Fitting a minibinder to bacteriophage lambda head decoration protein D

The surface covered by this minibinder lay mostly on two loops of the target, bacteriophage lambda head decoration protein D from Chromatiaceae. One loop mixed small nonpolar residues with aspartates, and the other led into a helix. All structures and binding outcomes described here came from computation, not from measurement.

Target sequence, possibly one domain of the protein: MTIHVSQTSDAYAPQELVHGNTHMLLAEKVTVASGQTLTAGAILGKGAASKYYTASLNDLAGDPVADGRDDPVGILAHDVDASTADQSALMYTRGDFIEGACAADSSLNAATVKAALRALNIYLIAAE

Starting binder: GNGSLLPLTPEERRNPKLALRRLVDANWPDPEKANRGFELMLAKMYRAAEEGRPFAKSFSPGRIVATPAQIERVRQ

A model of the two together, with the target as the first chain:
Amino acid sequence: MTIHVSQTSDAYAPQELVHGNTHMLLAEKVTVASGQTLTAGAILGKGAASKYYTASLNDLAGDPVADGRDDPVGILAHDVDASTADQSALMYTRGDFIEGACAADSSLNAATVKAALRALNIYLIAAE
Amino acid sequence: GNGSLLPLTPEERRNPKLALRRLVDANWPDPEKANRGFELMLAKMYRAAEEGRPFAKSFSPGRIVATPAQIERVRQ
């Protein structure tokens, strides 16, 4: 199955996130939890109530959390303003992505996040 | 920065409870948060072993991977 990505404006730039091999992209629709403003390339984890967050060891108040959001599972495909309400969004679950365009919360080590994503067939590749 | 990994000693690599304590303390400088984080992650580690699954977690200073056998050897 191939997700076809097309662009019709300057507001969407999949080539700035996706490294290549676009026919290998897989994605799913997810709920991004309220209280977040995220950009394309955010590395996501699944938290309580099956809602998604920037992958982090902390909740949005900065306290330790163990609801599963610290396990990276996907890459946010587009900008999402969930600052005041939950928002539906597209998350990539497989593909090749530009490493410098992706980030999780600083509570997680970037190199170990990269390794965890690789085990899920999500590959962060340095731009040439 | 976040790109540096905290080197674990051979003893810490063999004892996942020690590894967890060290990584948690480095991740949360505030002792109250570190103790809470330790409690939460230790419970998840023991639960993983009870379910026959490895415990694997990424922290800012590094990653811990512990098998059920390793976890059972350090359980009190």

In the starting model, binder Trp28 rested on target Leu57 and Pro64 and hydrogen-bonded to target Asn58. The binder's third helix lay along target residues 62 to 66, while its first strand reached target Asp70, Asp71, Asn109 and Thr112. A script chose the binder mutations, and each candidate was compared with the template, the best design up to that point.

The candidate p.Lys44Ile/p.Ser58Glu scored far below the starting template. Binder Lys44, in the third helix, had leaned on target Ala66, and Ser58, in the first strand, had hydrogen-bonded to target Thr112. No reliable pose emerged for the mutant. Trading a positive charge for a negative one may have suited this acidic surface poorly, but the mutations were not separated.

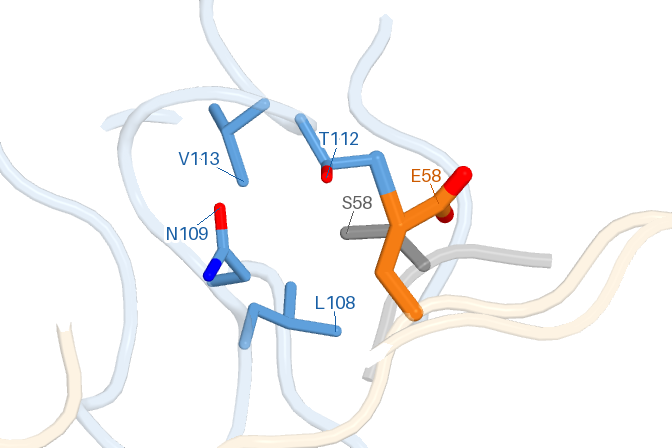
Binder p.Ser58Glu near target Leu108, Asn109, Thr112 and Val113, with the old side chain gray, the new one orange and target residues blue. Dashes in these pictures mark polar contacts in a single prediction; some don't hold up in repeat predictions, and the text doesn't count them.

With p.Leu40Ile/p.Ser60Ile, computed binding went down. In the third helix, Ile40 covered target Pro64, Val65 and Ala66 as leucine had. In the loop, however, Ile60 lost serine's backbone hydrogen bonds to target Ser107 and Asn109, and binder Phe59 and Lys44 lost their hold on target Asn109 and Ala66, respectively. A branched side chain may have disturbed the backbone pairing.

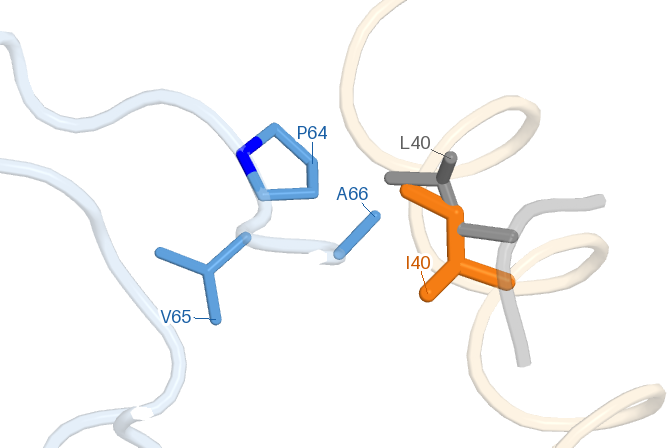
Binder p.Leu40Ile beside target Pro64, Val65 and Ala66.

The pair p.Val24Ala/p.Asp25Ser scored above the template and replaced it. Neither position, both in the second helix, touched the target steadily before or after. Elsewhere, binder Arg36 met target Pro64, Met41 met target Asp70, and Lys44 gained a salt bridge to target Asp71, while binder Lys57 stopped packing against Asp70 but kept its salt bridges. The benefit was presumably indirect, perhaps a resettling of the third helix.

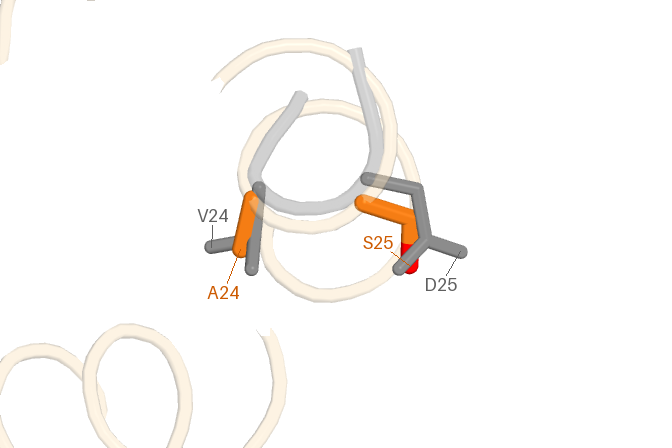
Binder p.Val24Ala/p.Asp25Ser, with no target residue near enough to draw.

Computed binding fell sharply for p.Lys57Met/p.Ser58Asp. Binder Lys57, in the first strand, had formed salt bridges with target Asp70 and Asp71, whereas uncharged methionine merely lay against Asp70. Binder Asp58 still touched target Thr112 but lacked serine's hydrogen bonds to it and to the Asn109 backbone. Binder Met41 and Lys44 also lost their recent gains. Either mutation could have been responsible.

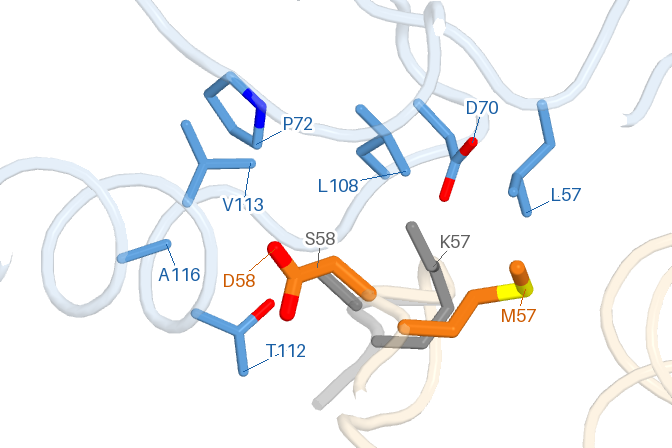
Binder p.Lys57Met/p.Ser58Asp near target Leu57, Asp70, Leu108 and Thr112.

The combination p.Gly1Arg/p.Lys57Tyr scored well below the template. Binder Gly1 had made no lasting contact, while Lys57 had paired with the target's aspartates, whose charge tyrosine could not offset. That was a plausible cause, although the complex could not be modelled with confidence.

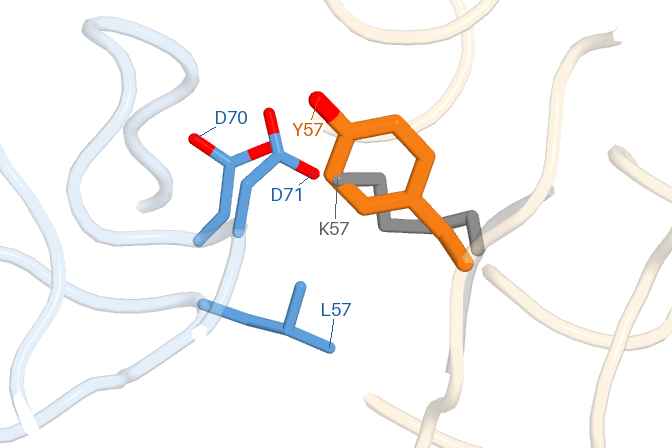
Binder p.Lys57Tyr, laid onto the template's pose, near target Leu57, Asp70 and Asp71.

The single mutation p.Glu39Asp scored about level with the template, which was retained. This third-helix position made no steady target contact with either acid. Binder Leu40 slipped off target Ala66, apparently at little cost.

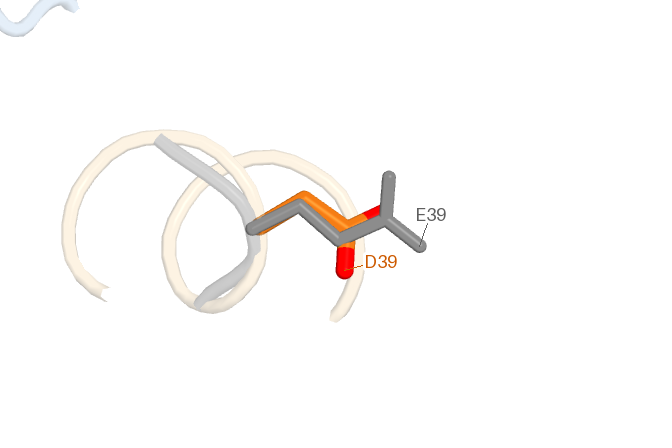
Binder p.Glu39Asp, with no target residue within drawing range.

For p.Gly3Glu/p.Lys33Pro, computed binding dropped steeply. Binder Gly3 had only grazed target Asn109, but Lys33, in the third helix, had hydrogen-bonded to the backbone of target Gly62, formed a salt bridge with Asp63 and rested on Pro64. Proline could not supply those polar interactions and can distort helices. With no dependable pose, this explanation remained an inference.

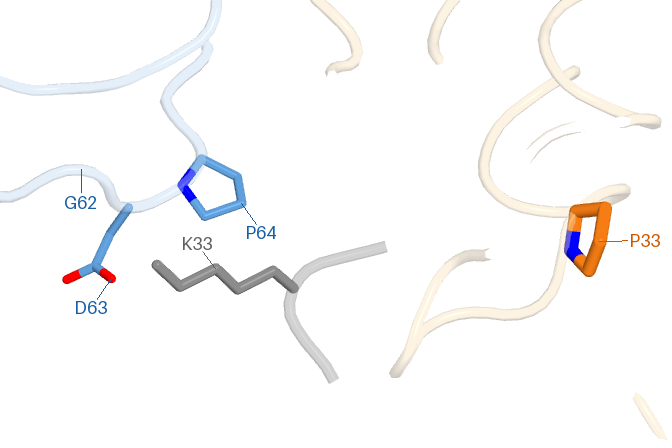
Binder p.Lys33Pro, laid onto the template's pose, beside target Gly62, Asp63 and Pro64.

The candidate p.Arg36Val/p.Arg63Leu scored below the template. Val36, in the third helix, still touched target Pro64, and Leu63, in the second strand, still touched target Thr112, just as the arginines had. The contacts did not explain the decline.

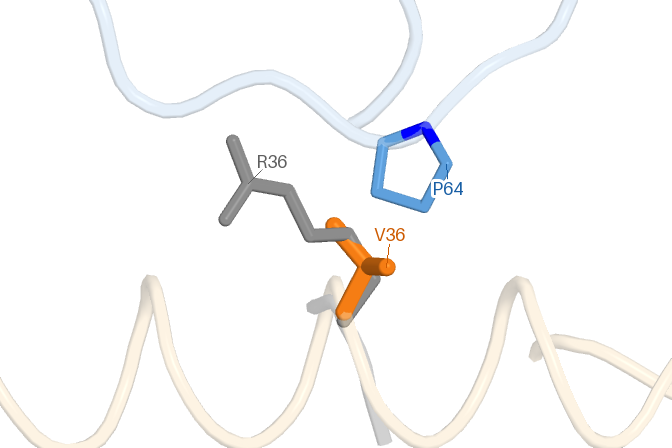
Binder p.Arg36Val beside target Pro64.

Introducing p.Gly3Ser/p.Lys33Ile sent computed binding far down. Binder Ser3 had no steady contact. Ile33 kept the packing on target Pro64 but lost the bonds to Gly62 and Asp63, and binder Arg36 left Pro64. As with proline, the missing amino group was a likely cause, though position 3 had changed both times.

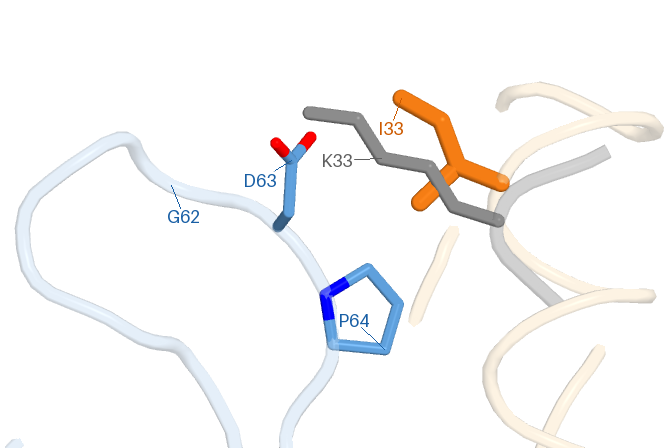
Binder p.Lys33Ile beside target Gly62, Asp63 and Pro64.

With p.Asn2Ala, computed binding was essentially unchanged, and the template stayed. Binder Asn2, in the terminal loop, had only brushed target Asn109, Ala110 and Ala111. Alanine made no steady contact, suggesting that this light touch contributed little.

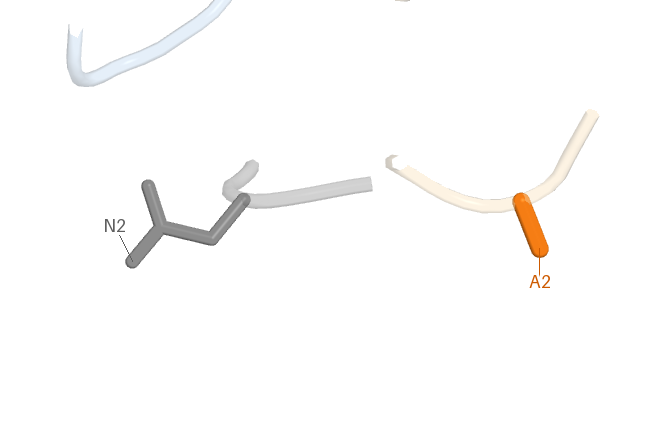
Binder p.Asn2Ala, with the old binder laid onto the new pose and no target residue close enough to draw.

The pair p.Gly1Lys/p.Lys57Asn scored far below the template. Binder Lys1, like glycine, found no steady partner, while the short, neutral Asn57 left the target aspartates and scarcely reached target Thr112. Binder Met41 lost target Ala66 and Asp70, and Ser58 switched to bonding target Asn109 through its own backbone. Positive charge at the terminus seemed no substitute for charge at the interface.

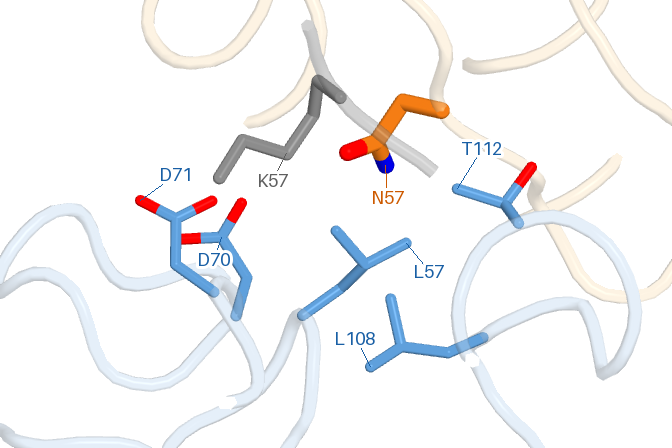
Binder p.Lys57Asn near target Leu57, Asp70, Asp71 and Thr112.

The mutation p.Lys57Arg lowered computed binding greatly. Arginine kept the salt bridges to target Asp70 and Asp71, but lysine's hydrogen bond to the Asp70 backbone disappeared. Binder Met41 lost target Asp70, Lys44 lost its bridge to Asp71, and Ser58 lost its bond to the Asn109 backbone. This isolated change indicated that charge alone was insufficient, perhaps because the broad guanidinium group displaced its neighbors.

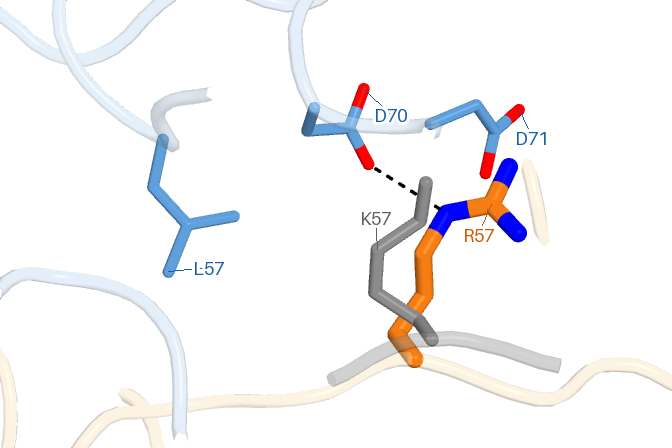
Binder p.Lys57Arg near target Leu57, Asp70 and Asp71.

The candidate p.Lys33His/p.Lys44Ala scored much lower than the template and gave no trustworthy pose. Binder Lys33 had paired with target Asp63, and Lys44 with target Asp70 and Asp71. Histidine is shorter and mostly neutral, and alanine is uncharged, so the third helix probably lost its attraction to both acidic sites.

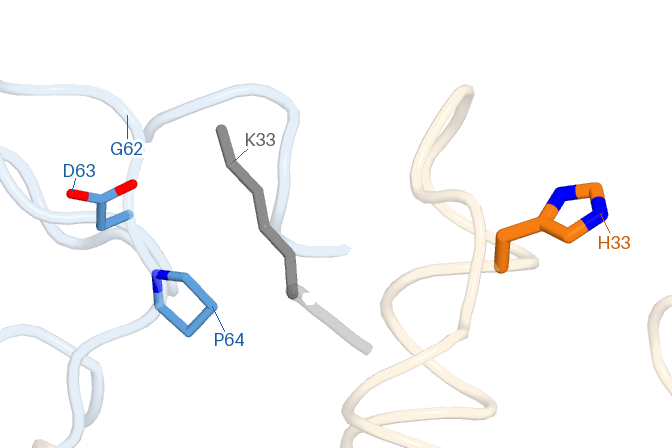
Binder p.Lys33His, laid onto the template's pose, beside target Gly62, Asp63 and Pro64.

Computed binding went down with p.Leu40Phe. The ring covered target Pro64, Val65 and Ala66, as leucine had, but neighboring binder Met41 lost target Ala66 and Asp70. The extra bulk may have propped the helix away from the loop.

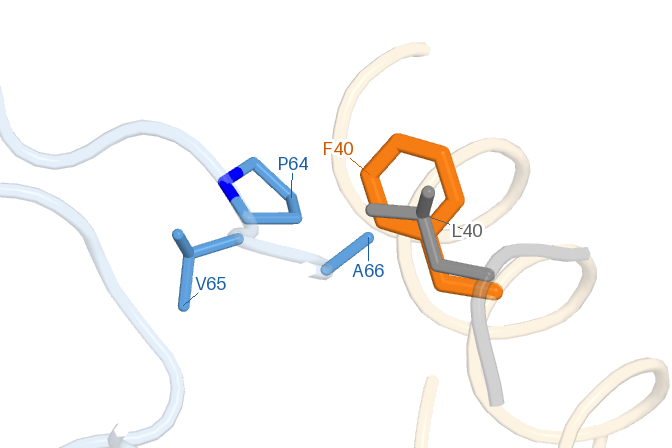
Binder p.Leu40Phe against target Pro64, Val65 and Ala66.

The combination p.Lys57Ile/p.Ser58Asp scored far beneath the template. Binder Ile57 packed against target Leu57 instead of pairing with the aspartates, and binder Asp58 again touched target Thr112 without serine's hydrogen bonds. Binder Arg36 and Met41 lost target Pro64 and Asp70, respectively. The new hydrophobic contact apparently could not repay these losses.

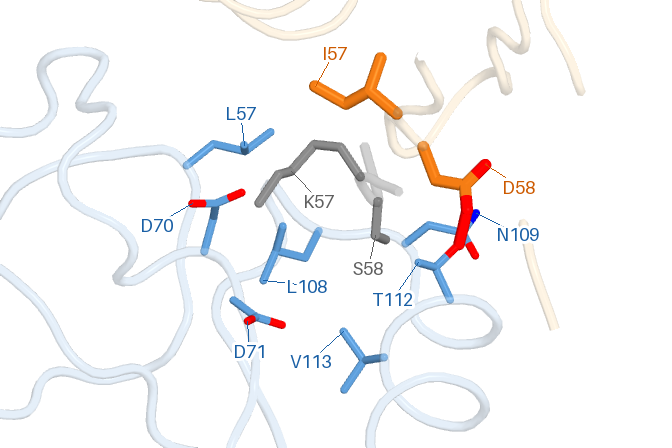
Binder p.Lys57Ile/p.Ser58Asp near target Leu57, Asp70, Asp71, Asn109 and Thr112.

With p.Arg63Ala, computed binding went up, and this candidate became the template. Binder Ala63 touched target Thr112 as arginine had, so the contacts offered no explanation. A small side chain may simply have fitted more easily against the target's helix. The arginine was evidently dispensable, hinting that the earlier decline with p.Arg36Val/p.Arg63Leu came from position 36 or from leucine's shape.

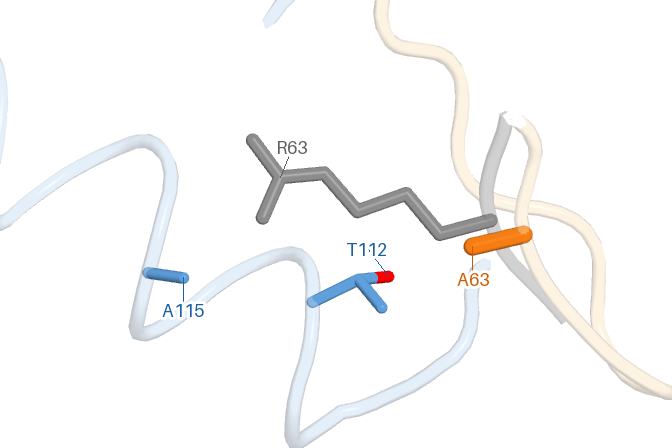
Binder p.Arg63Ala near target Thr112 and Ala115.

The pair p.Glu39Asp/p.Pro61Lys scored above that template and was carried forward. Neither position touched the target steadily before or after, and binder Lys57 lost its hydrogen bond to the target Asp70 backbone, so contacts did not account for the gain. Because p.Glu39Asp had been neutral on an earlier template, the loop's new charge or flexibility at Lys61 may have helped, but that mutation was never tried alone.

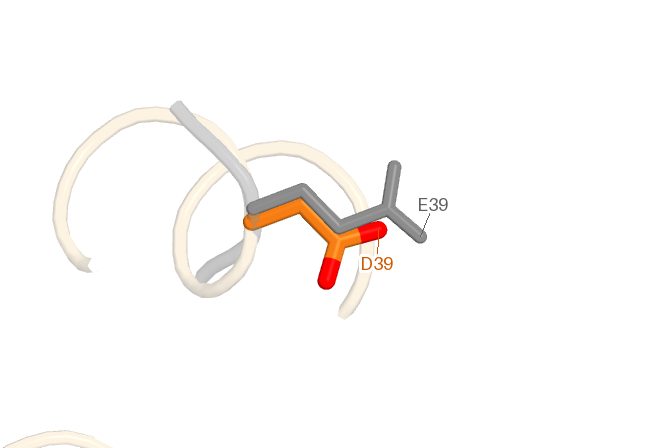
Binder p.Glu39Asp, with no target residue near enough to show.

The best design therefore carried p.Val24Ala/p.Asp25Ser/p.Glu39Asp/p.Pro61Lys/p.Arg63Ala. It scored far above the starting binder, and its interface was predicted with confidence.

Final binder: GNGSLLPLTPEERRNPKLALRRLASANWPDPEKANRGFDLMLAKMYRAAEEGRPFAKSFSKGAIVATPAQIERVRQ

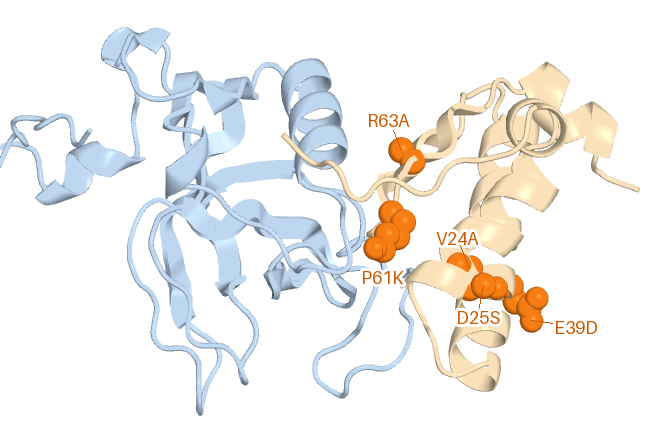
The final complex, with the target pale blue, the binder pale orange and side chains that differ from the start as orange spheres.

The predictions favored a binder that met the target's acidic loop with lysines: Lys33 at target Gly62 and Asp63, and Lys44 and Lys57 at target Asp70 and Asp71. Every candidate that replaced one scored far lower, although only position 57 was tested alone, and there even arginine fell short. Alongside these charges, binder Trp28, Arg36, Leu40, Met41 and Phe59 covered the nonpolar surface of target Leu57 and Pro64 to Ala66, with leucine preferred over phenylalanine at position 40.

At the other loop, the models favored small polar residues, with binder Ser58 bonding to target Asn109 and Thr112 and Ser60 pairing its backbone with target Ser107. Alanine suited binder position 63. Acids at binder position 58 and isoleucine at 60 appeared only in lower-scoring double mutants and looked best avoided. The predicted gains came from leaving the polar anchors in place and adjusting residues at the edge of the interface or outside it.